# Mutations in a minibinder against a DUF192 domain-containing protein

The target was a DUF192 domain-containing protein from Acidobacteriota.

Target sequence: MTPLLLSLLLAATGTPDGGTVVAKGKAFLAEVASNPREQARGLMFRDRLAPDRCMIFIYPEDGYHSIWMKNCRISLDVVWITADGTVVETADNVPPCSPMKGDDCPSYGGTVPARHFVEFPAGTLKRLGLKKGDRIGWNLRLADGTAVEGGAKVPAEGAKARPAKKRTRK

Starting binder sequence: RFEAVLAQIDRRFREFIADAESERELRLLRRGYREFRALARRLRGVPGGAKALQKFYFAVMKRLFAME

Predicted starting complex, target first:
Amino acid sequence: MTPLLLSLLLAATGTPDGGTVVAKGKAFLAEVASNPREQARGLMFRDRLAPDRCMIFIYPEDGYHSIWMKNCRISLDVVWITADGTVVETADNVPPCSPMKGDDCPSYGGTVPARHFVEFPAGTLKRLGLKKGDRIGWNLRLADGTAVEGGAKVPAEGAKARPAKKRTRK
Amino acid sequence: RFEAVLAQIDRRFREFIADAESERELRLLRRGYREFRALARRLRGVPGGAKALQKFYFAVMKRLFAME
């Protein structure tokens, strides 16, 4: 009974699994890639990614996270971040790569250690002025129900206009 | 850099194997892991070795998703 009711609730809301990423005061509905299978698949085979959507790739330790565009059908903007959400590397307008190229699809980024990275729709970095040194925040729910938050504290839903009061972390 | 990349990929293989969803996946991942270990021994000290390890890992992932 309970699992069925939970499934119906999630379907009724239409909200993507995973949670929220905030960058430059703009909130994105985030998909989460937190295990090797999810991380390897990423956004493969997607025909679009809405302007207010992203995917965040969560790791337990710092690493060199080059991205591979094999089977990605859309262009992406990518930021690599520290554990506290500071952007340390970016890639603008990373092009798609056809399945027909096989092993010839190039990889991008991962030139410095980073804890996590976020894939946004192409054009997002330029539109927001998001760059190295900026901070990103997130509030996520993993598949097992575990809540994960981190990075910069940001106003809830500040994308359209600044909230009347800023939020402080406690 | 080579040792950091080696450790990163080694962990990813071990985690992926622990999360394998079928016997076919498990066999592919175990074979890929054995080959990865052998490749890492040959590439230590070789220019471009870290990038070659990453490309090998991606090639295993390609085979895995081709089964879907």

Every structure and binding outcome described here was predicted by computation rather than measured.

## Arg11Lys and Arg12Asn

The first mutant changed two neighbors in the binder's helix 1. Arg11 had formed a salt bridge with target Glu61, and Arg12 a hydrogen bond with target His65. Predicted affinity decreased, and the starting sequence remained the working design. The mutant could not be placed reliably on the target, so its contacts offered no explanation.

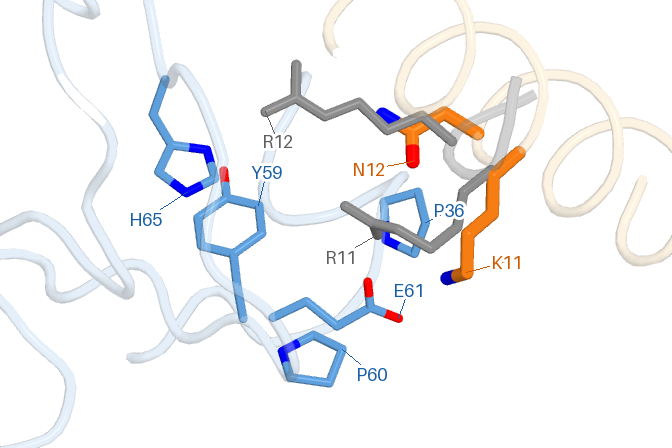
Arg11Lys and Arg12Asn, with old side chains in gray, new ones in orange, and target residues including Glu61 and His65 in blue. Throughout, dashed lines are the polar contacts of just the one model drawn; the text counts only contacts that most of the models share.

## Phe58Lys and Lys62Ala

In helix 3, binder Phe58 lay against target Ser66 and Trp68, and binder Lys62 against target Trp68 and Lys70. Replacing both left predicted affinity about the same, and neither mutation was kept. Lys58 hydrogen-bonded to Ser66 and still touched Trp68, while Ala62 retained both partners. The mutations could have been individually neutral, or their effects could have canceled.

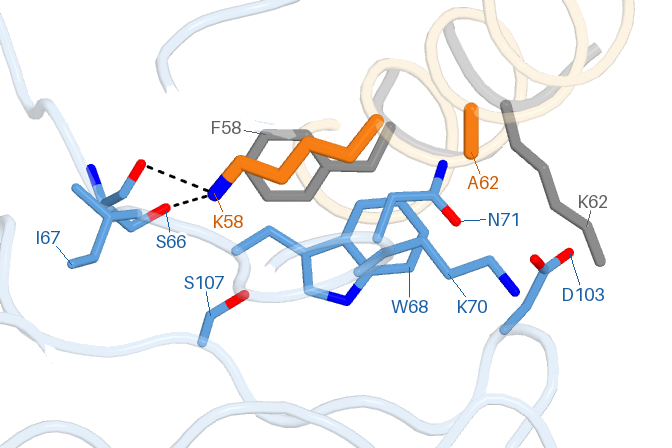
Phe58Lys and Lys62Ala beside target Ser66, Trp68 and Lys70.

## Arg12Ala and Phe65Ile

Binder Arg12 hydrogen-bonded to target His65, while Phe65, in helix 3, covered target Ala40, Arg41 and Met44. This mutant was predicted to bind more tightly and became the working design. Ala12 only grazed target Pro36, Ile65 kept the phenylalanine's partners, and binder Lys62 gained contact with Met44. A compact, branched side chain may have fitted that helical patch better, although neither mutation was tested alone.

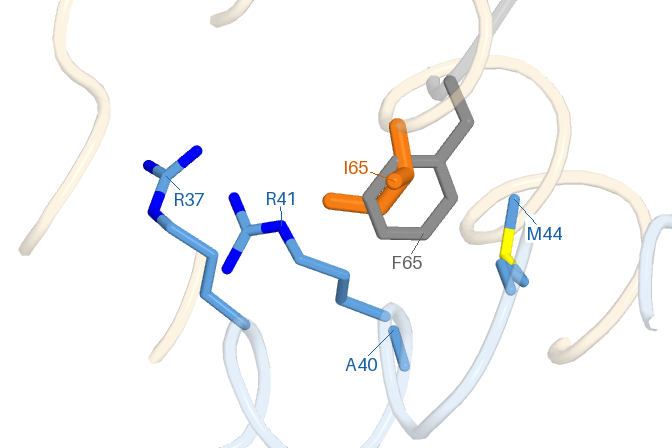
Phe65Ile among target Arg37, Ala40, Arg41 and Met44.

## Arg11Tyr

Tyrosine replaced the helix 1 arginine that paired with target Glu61. Predicted affinity decreased sharply, so Arg11 stayed. Tyr11 leaned on target Pro36 and the binder shifted. Despite new contacts elsewhere, binder Val5 lost its packing against target Tyr64, and binder Gln8 its hydrogen bond to that residue's backbone. The salt bridge had probably helped hold helix 1 in register.

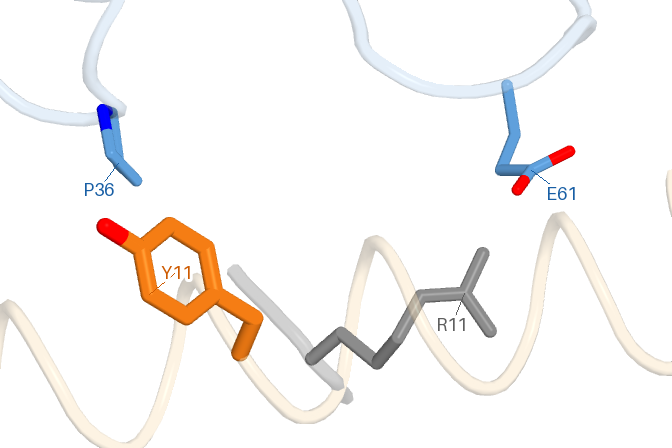
Arg11Tyr with target Pro36 and Glu61.

## Gln8His and Glu68Gly

Binder Gln8, in helix 1, touched target Gly63 and hydrogen-bonded to the backbone of target Tyr64. Glu68, the binder's last residue, formed salt bridges with target Arg37 and Arg41. The double mutation was computed to be strongly unfavorable and was dropped. No dependable binding arrangement emerged. Removing polar anchors at two sites plausibly cost too much, but their shares could not be separated.

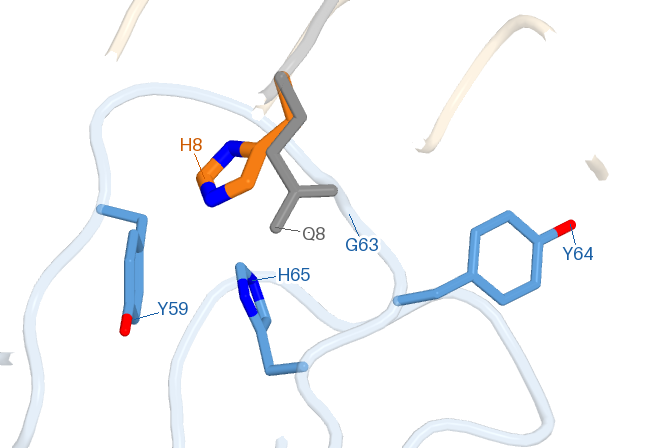
Gln8His near target Gly63, Tyr64 and His65.

## Asp19Arg and Gln54Asp

The backbone of binder Asp19, in helix 1, hydrogen-bonded to target Arg37, and Gln54, in helix 3, bonded to the backbone of target Tyr64. The mutant was predicted to bind more weakly and was set aside. Arg19 kept the backbone bond but brought positive charge close to Arg37, while Asp54 merely rested against Tyr64. The binder shifted, and its Gln8 also lost its bond to Tyr64. Both repulsion and lost hydrogen bonds may have contributed.

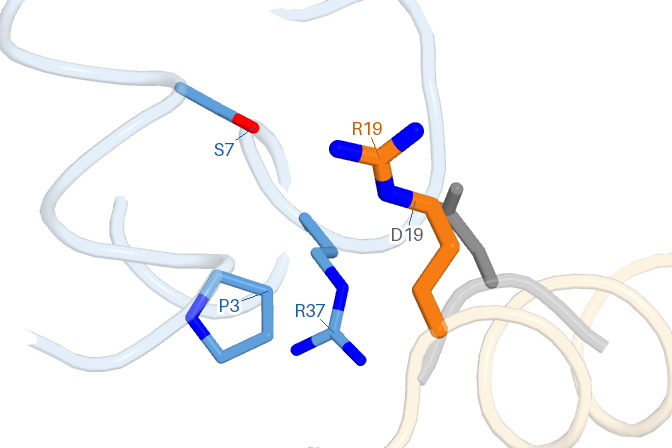
Asp19Arg with target Pro3, Ser7 and Arg37.

## Asp19Tyr

Binder Asp19, with its backbone bond to target Arg37, was next changed alone. Predicted affinity decreased, and the aspartate was retained. Tyr19 lost the bond and scarcely reached Arg37. Both replacements at this position removed a negative charge, suggesting that an acid suited the arginine's surroundings.

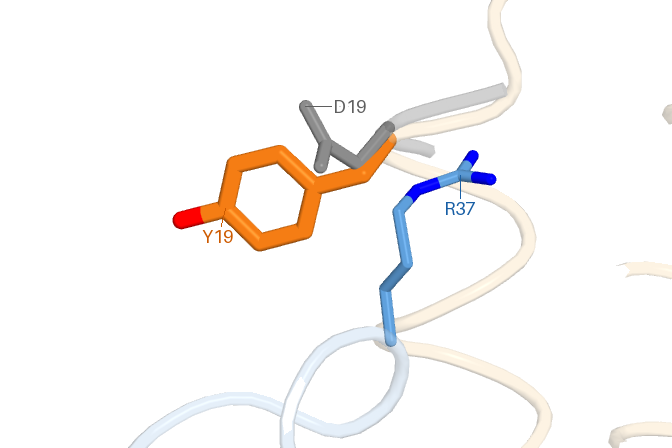
Asp19Tyr beside target Arg37.

## Lys62Ala

In the working design, Lys62 of helix 3 lay against target Met44, Trp68 and Lys70. Trimming it to alanine increased predicted affinity greatly, and the mutation was carried forward. Ala62 still touched Trp68 and Lys70 and gained no partner, so the benefit may have come from relieving crowding or repulsion near Lys70. Phe58Lys had perhaps masked this gain earlier, though that mutant also differed at positions 12 and 65.

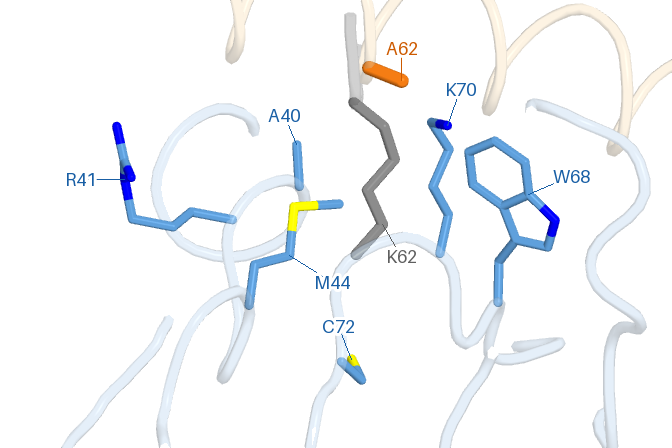
Lys62Ala facing target Met44, Trp68 and Lys70.

## Glu21Leu

Glu21, in the loop after the binder's first helix, both packed against target Arg37 and formed a salt bridge with it. With leucine, predicted affinity was essentially unchanged, and the working design stood. Leu21 preserved only the packing. The bridge may have been dispensable because binder Glu25 and Glu68 also paired with Arg37.

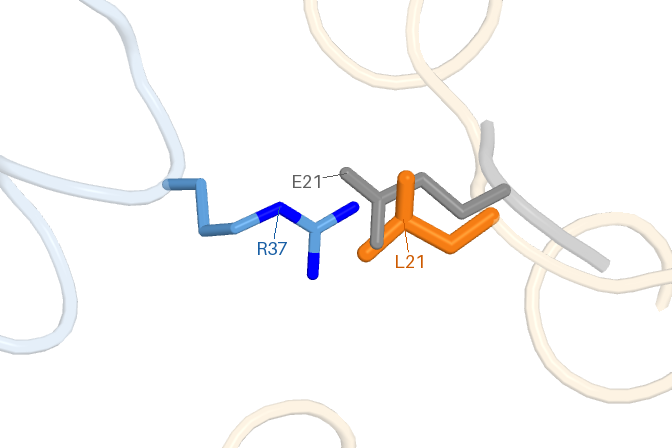
Glu21Leu next to target Arg37.

## Lys55Arg

Binder Lys55, in helix 3, made only glancing contact with target Asp103. The change to arginine was computed to be roughly neutral and was not adopted. Arg55 hydrogen-bonded to the Asp103 backbone, but such a bond may barely repay the cost of displacing water and ordering a flexible side chain.

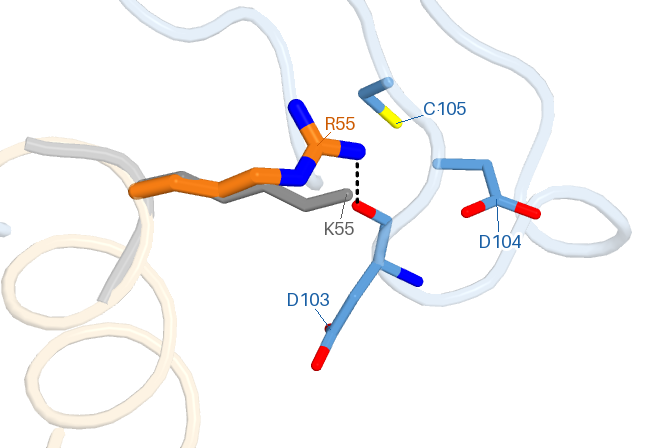
Lys55Arg near target Asp103, Asp104 and Cys105.

## Arg11Leu and Leu64Phe

Binder Arg11 paired with target Glu61, whereas Leu64, in helix 3, just brushed target Arg37. Together the mutations decreased predicted affinity, and both were discarded. Phe64 made fuller contact with Arg37, but Leu11 found no lasting partner. Given the result for Arg11Tyr, the missing salt bridge was the likelier cause.

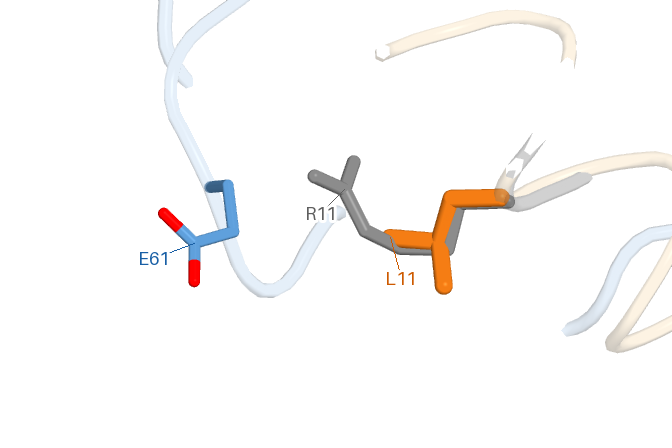
Arg11Leu with target Glu61.

## Ala66Glu

Ala66, near the end of the binder's helix 3, had no persistent contact with the target. The glutamate mutant was predicted to bind more tightly and became the working design. Glu66 reached target Asn71 with a hydrogen bond. This apparently outweighed two changes around target Lys70, which lost contact with binder Ala62 and now lay near the like charge of binder Arg63.

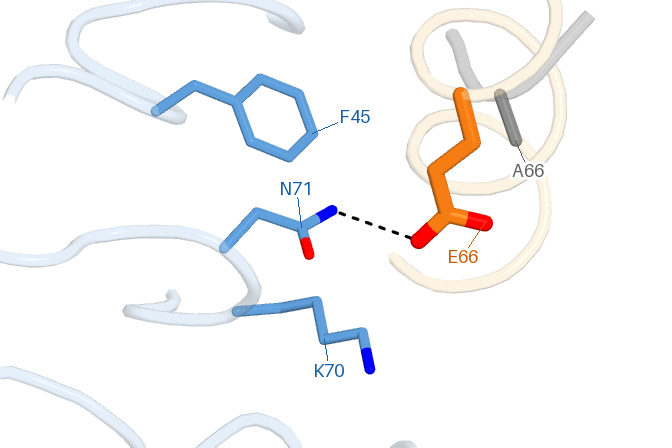
Ala66Glu beside target Phe45, Lys70 and Asn71.

## Phe16Val and Lys55Tyr

Binder Phe16, in helix 1, rested on target Pro36 and Arg37, while Lys55 by now had no stable partner on the target. Predicted affinity increased, and both mutations were kept. Tyr55 packed against target Trp68 and Ser107 and hydrogen-bonded to the serine's side chain and backbone. Val16 touched its partners only lightly, but binder Ala12 settled against Pro36, and binder Arg1 bonded to the backbone of target Thr111. The tyrosine's ring and hydroxyl offered a plausible explanation, though its contribution was not isolated.

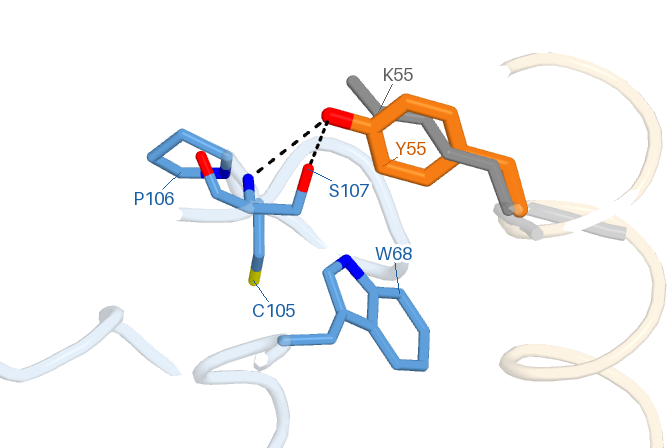
Lys55Tyr with target Trp68, Cys105, Pro106 and Ser107.

## Glu21Met

Methionine replaced the binder's loop glutamate, which still touched and paired with target Arg37. Predicted affinity hardly moved, so Glu21 remained. Like leucine, methionine kept the packing without the charge, again suggesting that this particular salt bridge added little.

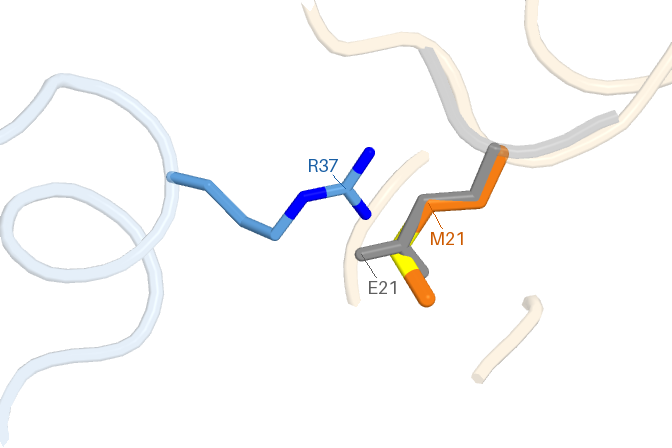
Glu21Met alongside target Arg37.

## Arg63Lys and Leu64Gln

In helix 3, binder Arg63 formed a salt bridge with target Asp103 while lying near target Lys70, and binder Leu64 skimmed target Arg37. The pair was computed to be unfavorable and was not kept. Neither new residue held a target contact, and binder Glu21 lost its hold on Arg37. A new salt bridge from binder Glu66 to Lys70 seemingly did not make up for the combined losses.

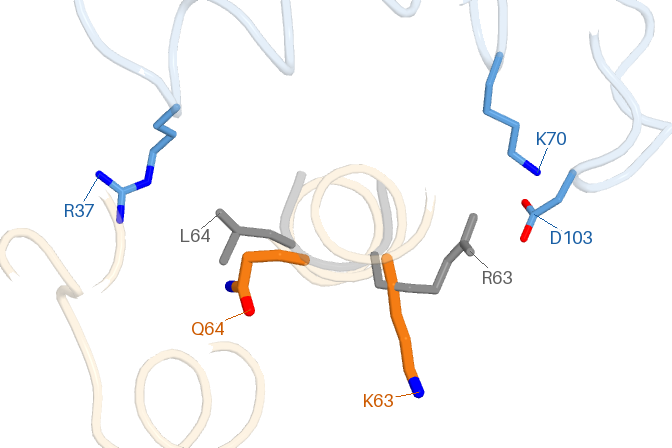
Arg63Lys and Leu64Gln with target Arg37, Lys70 and Asp103.

## Ala4Trp

Ala4, early in the binder's helix 1, sat against target Tyr64. The tryptophan mutant was predicted to bind about as tightly, and the working design kept alanine. Trp4 touched target Asp62, Tyr64 and Pro113 and hydrogen-bonded to the Asp62 backbone. The contacts did not explain why this broader footprint brought no gain.

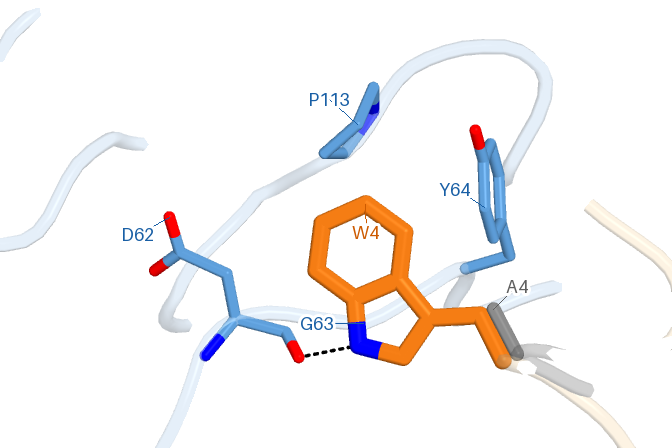
Ala4Trp among target Asp62, Gly63, Tyr64 and Pro113.

## Met61Val and Glu66Tyr

On helix 3, binder Met61 touched target Ala40, and binder Glu66 hydrogen-bonded to target Asn71. Predicted affinity decreased, leaving the working design as it was. Both new residues kept those interactions, and Tyr66 also packed against Asn71. Among other rearrangements, binder Ala12 lost target Pro36 and binder Ala62 lost target Trp68. Poorer seating or the missing negative charge may have mattered, but the cause was unclear.

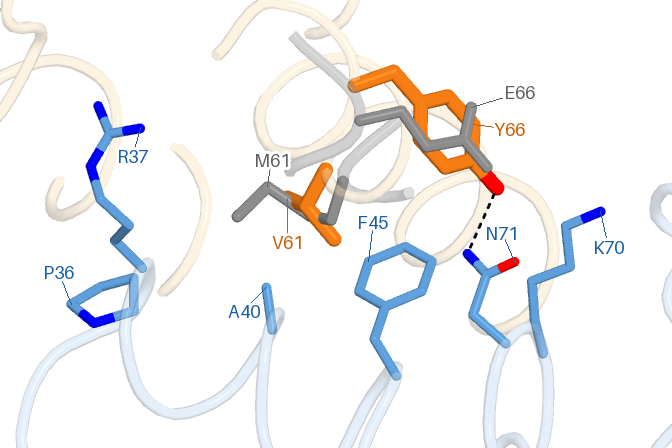
Met61Val and Glu66Tyr near target Ala40, Lys70 and Asn71.

## Glu15Leu and Ile65Asn

Binder Glu15, in helix 1, lay against target Pro36, and binder Ile65 covered target Ala40, Arg41 and Met44. This mutant was predicted to bind far more weakly and was rejected. Leu15 still touched Pro36, but Asn65 retained only Arg41, and binder Glu66 lost its bond to target Asn71. A polar amide on a largely nonpolar patch was the likelier problem, though it was not tested alone.

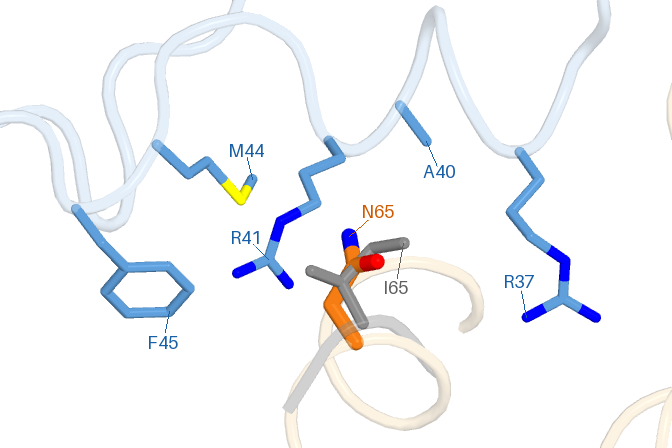
Ile65Asn facing target Ala40, Arg41 and Met44.

## Met61Asp and Ile65Trp

Binder Met61 and Ile65, a helical turn apart, shared target Ala40, with Ile65 also touching target Arg41 and Met44. Predicted affinity decreased steeply, and neither mutation was retained. The modelled complex was too uncertain to assign contacts. Burying a charge, wedging in a bulky ring, or both could have disrupted this patch.

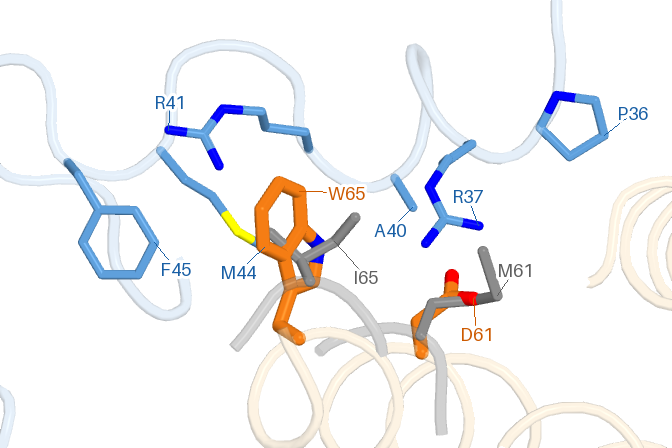
Met61Asp and Ile65Trp with target Ala40, Arg41, Met44 and Phe45.

## The final design

The best design overall carried Arg12Ala, Phe16Val, Lys55Tyr, Lys62Ala, Phe65Ile and Ala66Glu. It was predicted to bind far more tightly than the starting binder, and its interface was modelled with confidence.

Final sequence: RFEAVLAQIDRAFREVIADAESERELRLLRRGYREFRALARRLRGVPGGAKALQYFYFAVMARLIEME

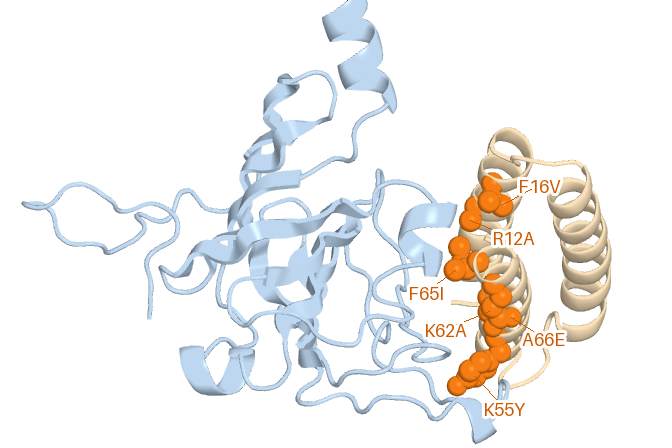
The final complex, with the target in pale blue, the binder in pale orange, and side chains that differ from the start as orange spheres.

## What the predictions favored in a binder

Along binder helix 3, the predictions favored moderately sized nonpolar side chains: Met61 against target Ala40, and Ile65 against target Ala40, Arg41 and Met44. Around target Trp68, they favored a small residue at binder position 62, the clearest single gain, accompanied by aromatic Tyr55 and Phe58. Polar links completed this face, running from binder Gln54, Tyr55, Arg63 and Glu66 to target Tyr64, Ser107, Asp103 and Asn71, respectively.

On helix 1, the predictions favored keeping Arg11 opposite target Glu61 and, less certainly, Gln8 against the backbone of target Tyr64. Target Arg37 suited acidic binder neighbors, including Asp19, Glu25 and Glu68, although binder position 21 tolerated leucine or methionine.

The changes to avoid were replacing binder Arg11 or Asp19 and, judging from double mutants, putting polar, charged or very bulky groups at positions 61 and 65. Extra contacts alone, as with binder Trp4 or Arg55, did not ensure higher predicted affinity.